Client: The target is an Hpt domain-containing protein from Eubacteriales: MLKFLEDKSCGLLRTSMAEKNYEEAFRAAHTIKGVCQNLRFTRLGKSSSRLSDALHHGWTPEADTLLEQVRADHLAVTAAIRTFQEECEGE

My starting nanobody, numbered sequentially along its chain, is: EVQLQASGGGLVQAGGSLRLSCAASGSLSNYNVLAWYRQSPGKERELVAKSLGVLTRYADSVKGRFTISNDAAKNTVDLQMNSLKPEDTAVYYCNAGGYYPGPDGYESESVWGQGTQVTVSS

Computed backbone of the complex, before any changes:
């Protein structure tokens, strides 16, 4: 689980989209999707899959909206993981 | 709104096994953390087991004896309880907690089920 927090794919996704490097953005979204499937993070898995599909053949008009959904879901999952670990430690 | 219903409790002799099940009236896929708690008479409610995706955590008193699992097809979260002890006697409650995107990054919520009595006799 700590490896999810250390995974740089969300940062790479944001940077690649800002630089219009859609090949790298596609790979980052695809990586996030795969991690979510292995860990069963359903909401982030769905949003990253949609973004990956939208970027498969280059940029589409929907990509910026889908990026924001992925970023929001990533924040929520990150918060859930940190709370999950803290509840075990704090009681 | 999701409603949770715990079932599977009963009377069992020490050393026995029970399987508790928590059925949801709506989709559990919108909830990140699924948990079982228990409360004995005169004590505060305590965590027994919780899961987040494939991650699981257990109270020390039940490690190696209890197993939490979920079944997305049945929309349930279960607690398999083996090698039961009289100290496990309690009302067991299931809980579902969610973390969602919100204006300040995320919002959280939780839902509790009604409890099911587990009684372990000597």
């Amino acid at each position: 689980m700590l490896k999810f927090l250390e995974d740089k794919s969300c940062g790479l996704l944001r940077t690649s989209m800002a630089e219009k490097n859609y090949e790298e953005a596609f790979r980052a979204a695809h990586t996030i999707k795969g991690v979510c499937q292995n860990l069963r993070f359903t909401r982030l898995g769905k949003s990253s899959s949609r973004l990956s599909d939208a970027l498969h053949h280059g940029w589409t008009p929907e990509a910026d909206t889908l990026l924001e959904q992925v970023r929001a879901d990533h924040l929520a999952v990150t918060a859930a993981i940190r709370t999950f670990q803290e509840e075990c430690e704090g009681e | 709104e999701v409603q949770l219903q715990a079932s599977g409790g009963g009377l069992v002799q020490a050393g026995g096994s029970l399987r508790l099940s928590c059925a949801a009236s709506g989709s559990l896929s919108n909830y990140n953390v699924l948990a079982w708690y228990r409360q004995s008479p005169g004590k505060e409610r305590e965590l027994v087991a919780k899961s987040l995706g494939v991650l699981t955590r257990y109270a020390d008193s039940v490690k190696g004896r209890f197993t939490i699992s979920n079944d997305a097809a049945k929309n349930t979260v279960d607690l398999q309880m083996n090698s039961l002890k009289p100290e496990d006697t309690a009302v067991y409650y299931c809980n579902a907690g969610g973390y969602y995107p919100g204006p300040d990054g995320y919002e959280s919520e939780s839902v509790w089920g009604q409890g099911t009595q587990v009684t372990v006799s000597s």

Where does it sit?

Consultant: It covers an alanine-rich helical face of the target, from A72 to F84, and the neighboring L39, R40 and F41. Every structure and binding effect here is a computer prediction, not a measurement. Each mutant is compared with the template, the best design so far, and swaps always refer to the binder.

Client: What about G53H, Y99I and P101G together?

Consultant: In CDR2, G53 grazes target residues 39 to 41. In CDR3, Y99 covers target A76, A79, A80 and T83, hydrogen-bonding to the last, while P101 meets A72 and D73. The mutant ranks lower. It has no reliable pose, and no single swap can be blamed.

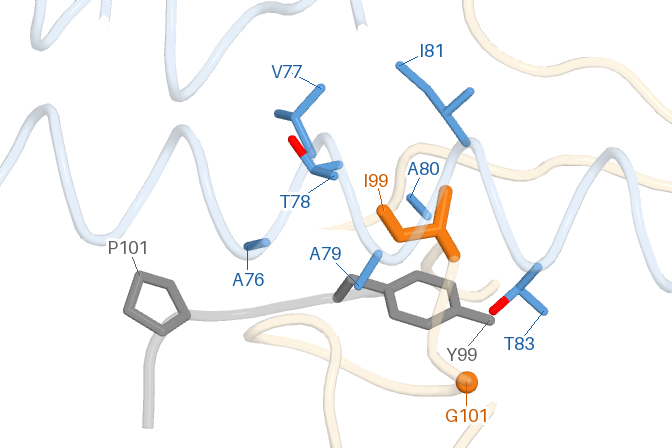
Y99I and P101G are laid onto the template's pose near target A76, A80 and T83, with old side chains gray, new ones orange and target residues blue. Dashes in these pictures mark polar contacts in a single prediction; the text goes by what most predictions agree on, which may be fewer bonds.

Client: And L52N, R57P and P101T?

Consultant: Besides P101, this changes two CDR2 residues: L52, nestled against target F41, A80, I81 and F84, and R57, against F84 and C88. The set is predicted to impair binding. Its placement is uncertain, though polar asparagine plausibly suits that oily patch poorly.

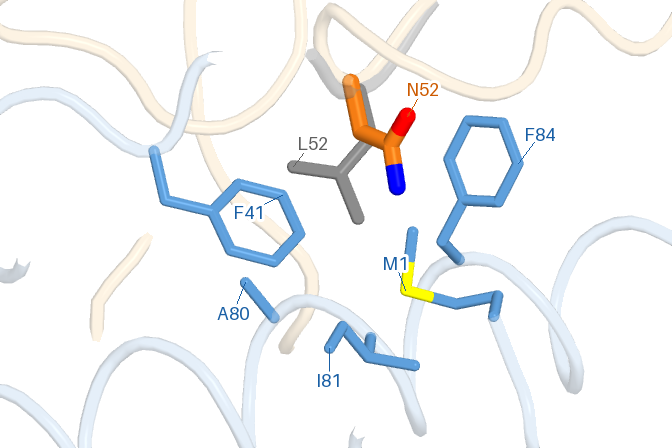
L52N is overlaid on the template's pose beside target F41, A80, I81 and F84.

Client: R57Y alone?

Consultant: The arginine lies on target F84 and C88, and replacing it leaves the ranking about level. Tyrosine touches the same pair, so the charge seems dispensable.

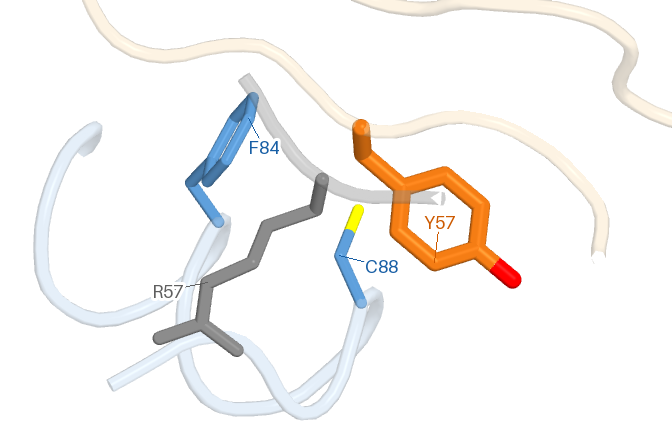
R57Y is shown with target F84 and C88.

Client: Y99I by itself?

Consultant: This removes the ring spanning target A76 to T83, and is computed to be roughly neutral. Isoleucine touches only A79, and binder V33 and Y106 each lose a contact. The contacts don't explain that tolerance.

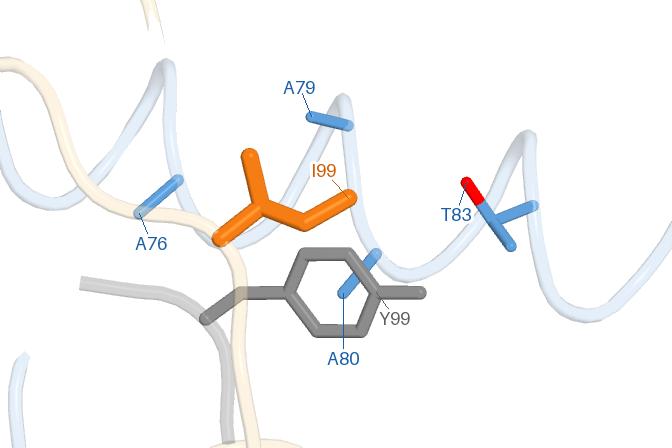
Y99I appears beside target A76, A79, A80 and T83.

Client: G53V?

Consultant: The glycine only brushes target L39, R40 and F41. The mutant ranks far lower, with no dependable pose. Perhaps there is no room for a side chain, or the loop needs a backbone shape that glycine allows.

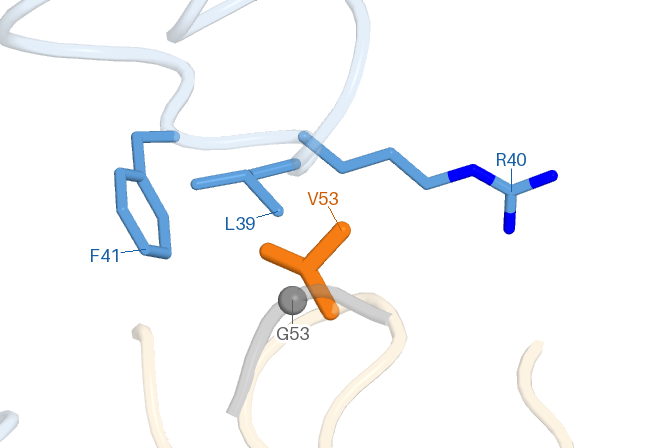
G53V is laid onto the template's pose near target L39, R40 and F41.

Client: G97L?

Consultant: G97, in CDR3, has no consistent contact with the target. The swap is predicted to improve binding greatly, and this mutant becomes the template. Leucine makes no steady contact either, but binder Y99 gains a backbone hydrogen bond to target R43 while losing its packing against T83. Leucine may work indirectly, by bracing the loop.

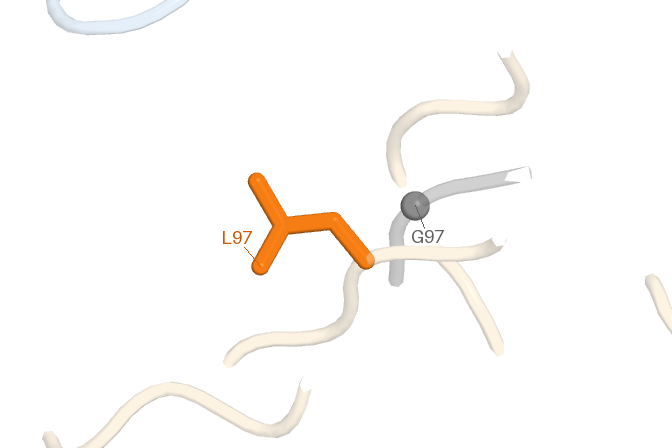
G97L is shown with no target residue close enough to draw.

Client: S29Y, N32I and V54R?

Consultant: In CDR1, S29 touches target T42 and N32 touches A80. V54, in CDR2, rests on target L39 and R40, with a backbone-to-backbone hydrogen bond to L39. Together the swaps are computed to be unfavorable. Y29 extends to target R43 and K46, and I32 moves to A76. R54 adds a bond to target N38's backbone but brings positive charge near R40, a possible cost.

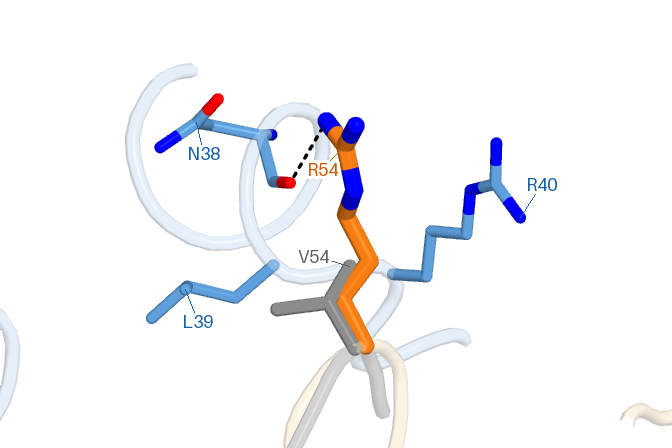
V54R is drawn with target N38, L39 and R40.

Client: Y106D?

Consultant: This CDR3 tyrosine now leans on target L75. The mutant ranks about the same. Aspartate instead touches target A79 and forms a salt bridge with R82, perhaps an even trade.

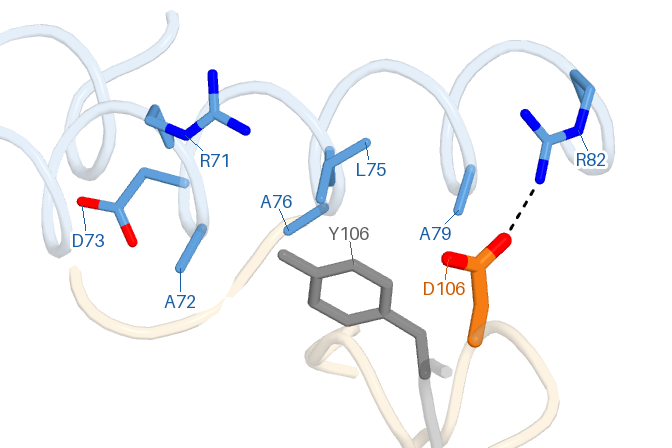
Y106D appears near target L75, A79 and R82.

Client: S51N, Y99E and Y100F?

Consultant: S51 in CDR2 skims target F84, and Y100 in CDR3 skims R43. Y99 covers the target's alanines and bonds to R43 and T83. The combination ranks much lower. N51 still skims F84 and F100 settles against R43, while E99 keeps only A76 and the backbone bond. Charge on that nonpolar face is a plausible but unisolated cause.

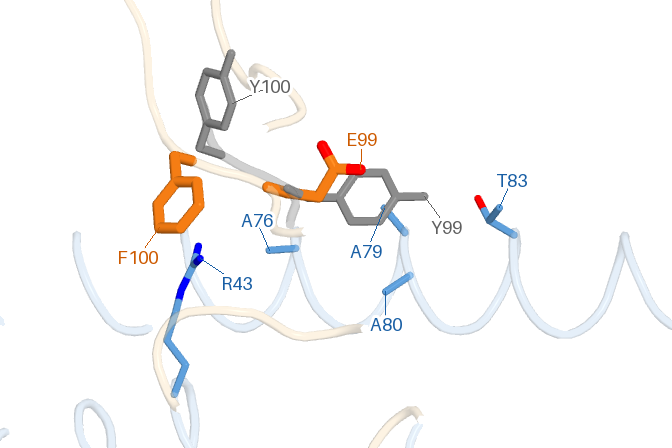
Y99E and Y100F are shown with target R43, A76, A79, A80 and T83.

Client: Y99L?

Consultant: Tyrosine has those same alanine contacts and both hydrogen bonds. Replacing it is predicted to impair binding severely. Leucine still covers the alanines but loses the bonds to target R43 and T83. Since isoleucine is tolerated before G97L, the demands here may depend on the surrounding loop.

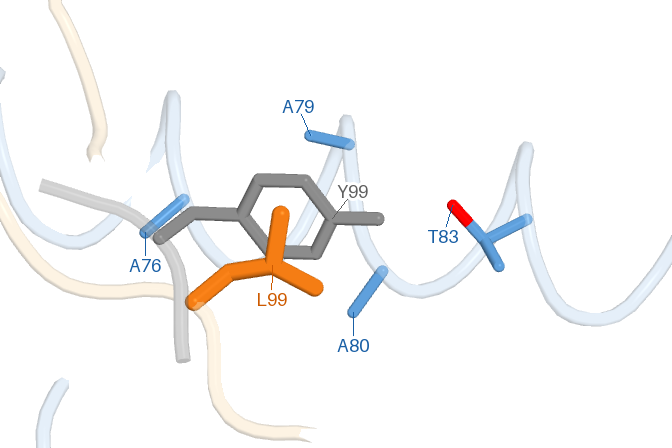
Y99L is drawn against target A76, A79, A80 and T83.

Client: N30Q, V54I and Y106M?

Consultant: N30, in CDR1, makes a backbone hydrogen bond with target R43; V54 sits on target L39 and R40, and Y106 on L75. This mutant ranks higher and is the new template. Q30 and I54 preserve the old contacts, while M106 spreads over target L75, A76 and A79. Flexible, nonpolar methionine may suit that surface, but the credit belongs to the trio.

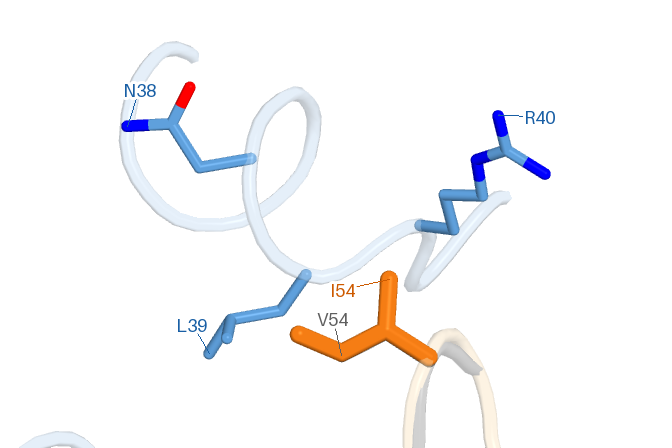
V54I appears with target N38, L39 and R40.

Client: V33I?

Consultant: This CDR1 valine touches target F84. The swap is computed to be favorable and is carried forward. Isoleucine reaches target A80 and T83 as well, so its extra carbon probably fills a gap, although binder S29 loses a hydrogen bond to target K46.

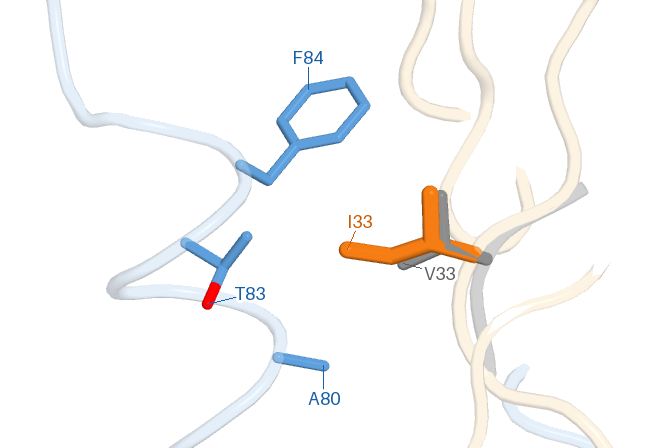
V33I is shown beside target A80, T83 and F84.

Client: I33A?

Consultant: That trims the side chain lying on target A80, T83 and F84, and the mutant ranks lower. Alanine seems too short to hold any contact. Binder K50 also loses its bond to target F84's backbone, though Y100 gains one to R43.

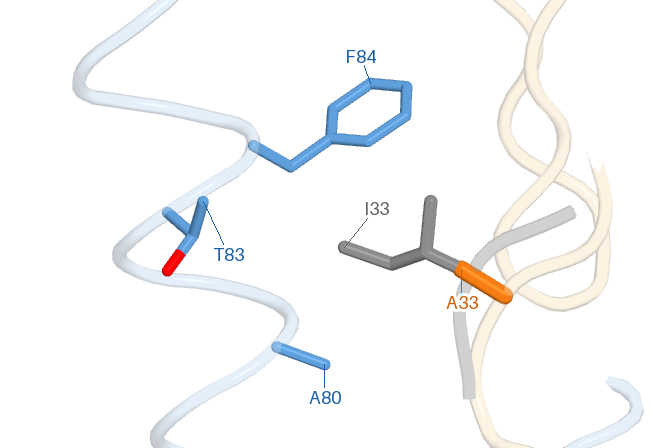
I33A is drawn near target A80, T83 and F84.

Client: I33P?

Consultant: The same three contacts are at stake, and the result is computed to be strongly unfavorable. Proline hardly reaches target A80 and F84, and binder N32 comes off A80. Beyond lost packing, proline may distort the backbone.

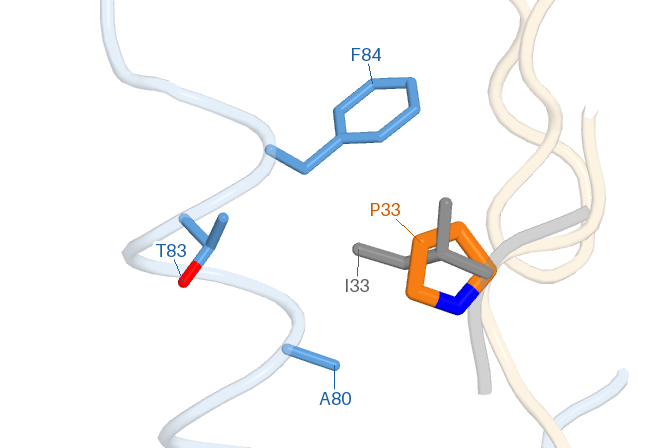
P33 from the I33P swap appears with target A80, T83 and F84.

Client: K50Y?

Consultant: K50, in CDR2, lies against target F84 and hydrogen-bonds to its backbone. The mutant ranks far lower. Tyrosine touches target F84 and E87 without that bond, suggesting that a ring cannot replace lysine's flexible reach and charged tip.

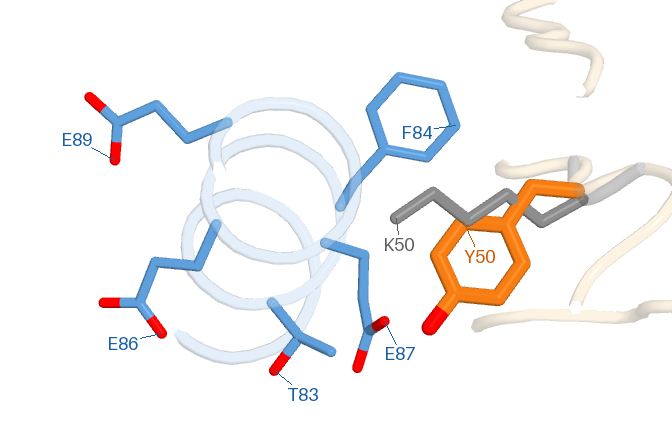
K50Y is shown near target T83, F84 and E87.

Client: S29D?

Consultant: The serine rests on target T42. Predicted binding hardly changes. Aspartate keeps that contact and adds a salt bridge to target K46, perhaps worth little because water competes for both charges.

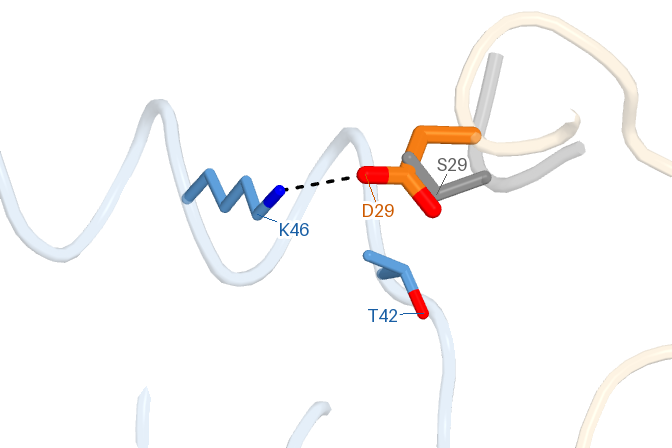
S29D is drawn with target T42 and K46.

Client: Q30D, I54G and Y100D?

Consultant: Q30 makes a backbone bond with target R43, Y100 leans on R43, and I54 holds L39 and R40. The set is predicted to impair binding sharply. The pose shifts: D30 and G54 lose steady contact, and D100 bonds to the backbone of target T42 and R43. Other contacts form around target residues 39 to 41, but binder N32 and I33 leave A80, which may outweigh them.

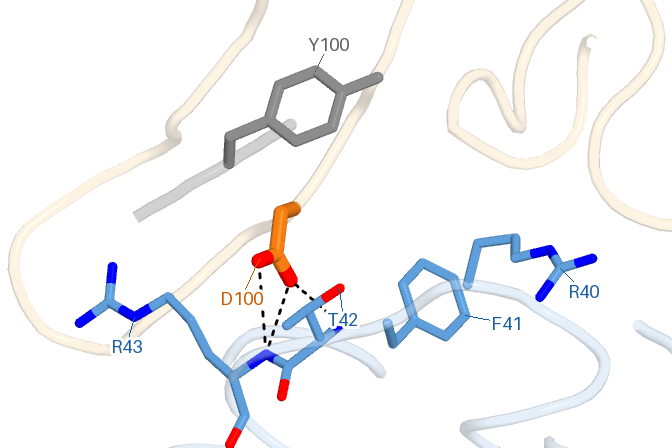
Y100D is shown near target R40, F41, T42 and R43, with the old binder laid onto the new pose.

Client: S29L, L52P and G53P?

Consultant: S29 touches target T42, L52 fills the patch between target F41 and F84, and G53 grazes residues 39 to 41. This is computed to be highly unfavorable. No credible pose emerges; consecutive prolines may deform CDR2, though their effect is not isolated.

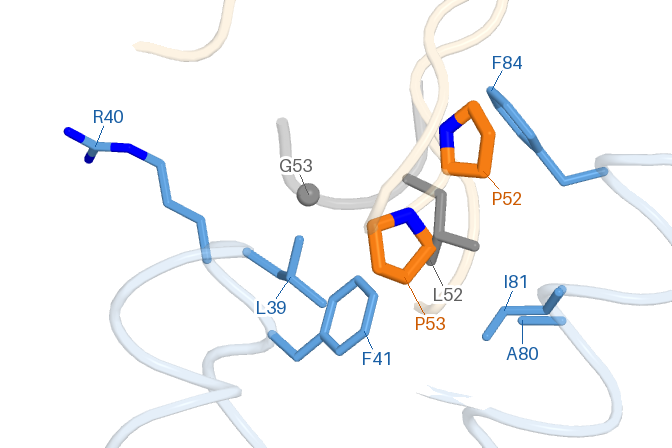
L52P and G53P are overlaid on the template's pose near target L39, F41, I81 and F84.

Client: Y99F?

Consultant: Tyrosine covers the target's alanines, with its backbone bonded to R43 and its hydroxyl to T83. The ranking is essentially unchanged. Phenylalanine keeps the alanines and the backbone bond, and rests against T83. Given Y99L, the ring seems to matter more than the hydroxyl in this loop.

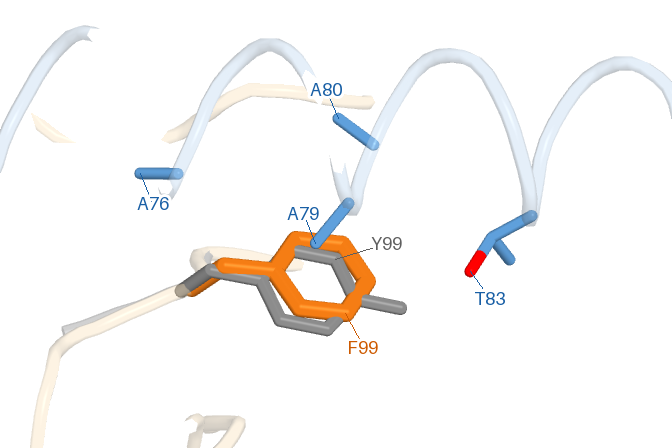
Y99F appears against target A76, A79, A80 and T83.

Client: Which design comes out on top?

Consultant: The one carrying N30Q, V33I, V54I, G97L and Y106M. It ranks far higher than the start, with a confidently predicted interface: EVQLQASGGGLVQAGGSLRLSCAASGSLSQYNILAWYRQSPGKERELVAKSLGILTRYADSVKGRFTISNDAAKNTVDLQMNSLKPEDTAVYYCNALGYYPGPDGMESESVWGQGTQVTVSS

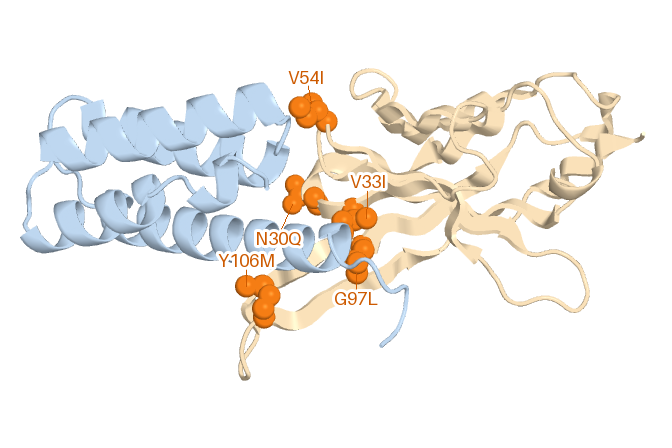
The final complex shows the target in pale blue and the binder in pale orange, with changed side chains as orange spheres.

Client: So what does this target want from a binder?

Consultant: The predictions favor nonpolar coverage of its helical face, secured by backbone hydrogen bonds. Around target A80 and F84, that means binder I33 and L52, with K50 bonding to F84's backbone. Binder I54 pairs with the backbone of target L39, beside a glycine at 53. In CDR3, they favor leucine at 97, apparently as internal support, and with it an aromatic ring at 99 over the target's alanines. M106 covers target L75 and A76, though its own benefit is unresolved.

They disfavor valine at 53, alanine or proline at 33, tyrosine at 50 and leucine at 99. New salt bridges from binder positions 29 and 106 bring no predicted gain.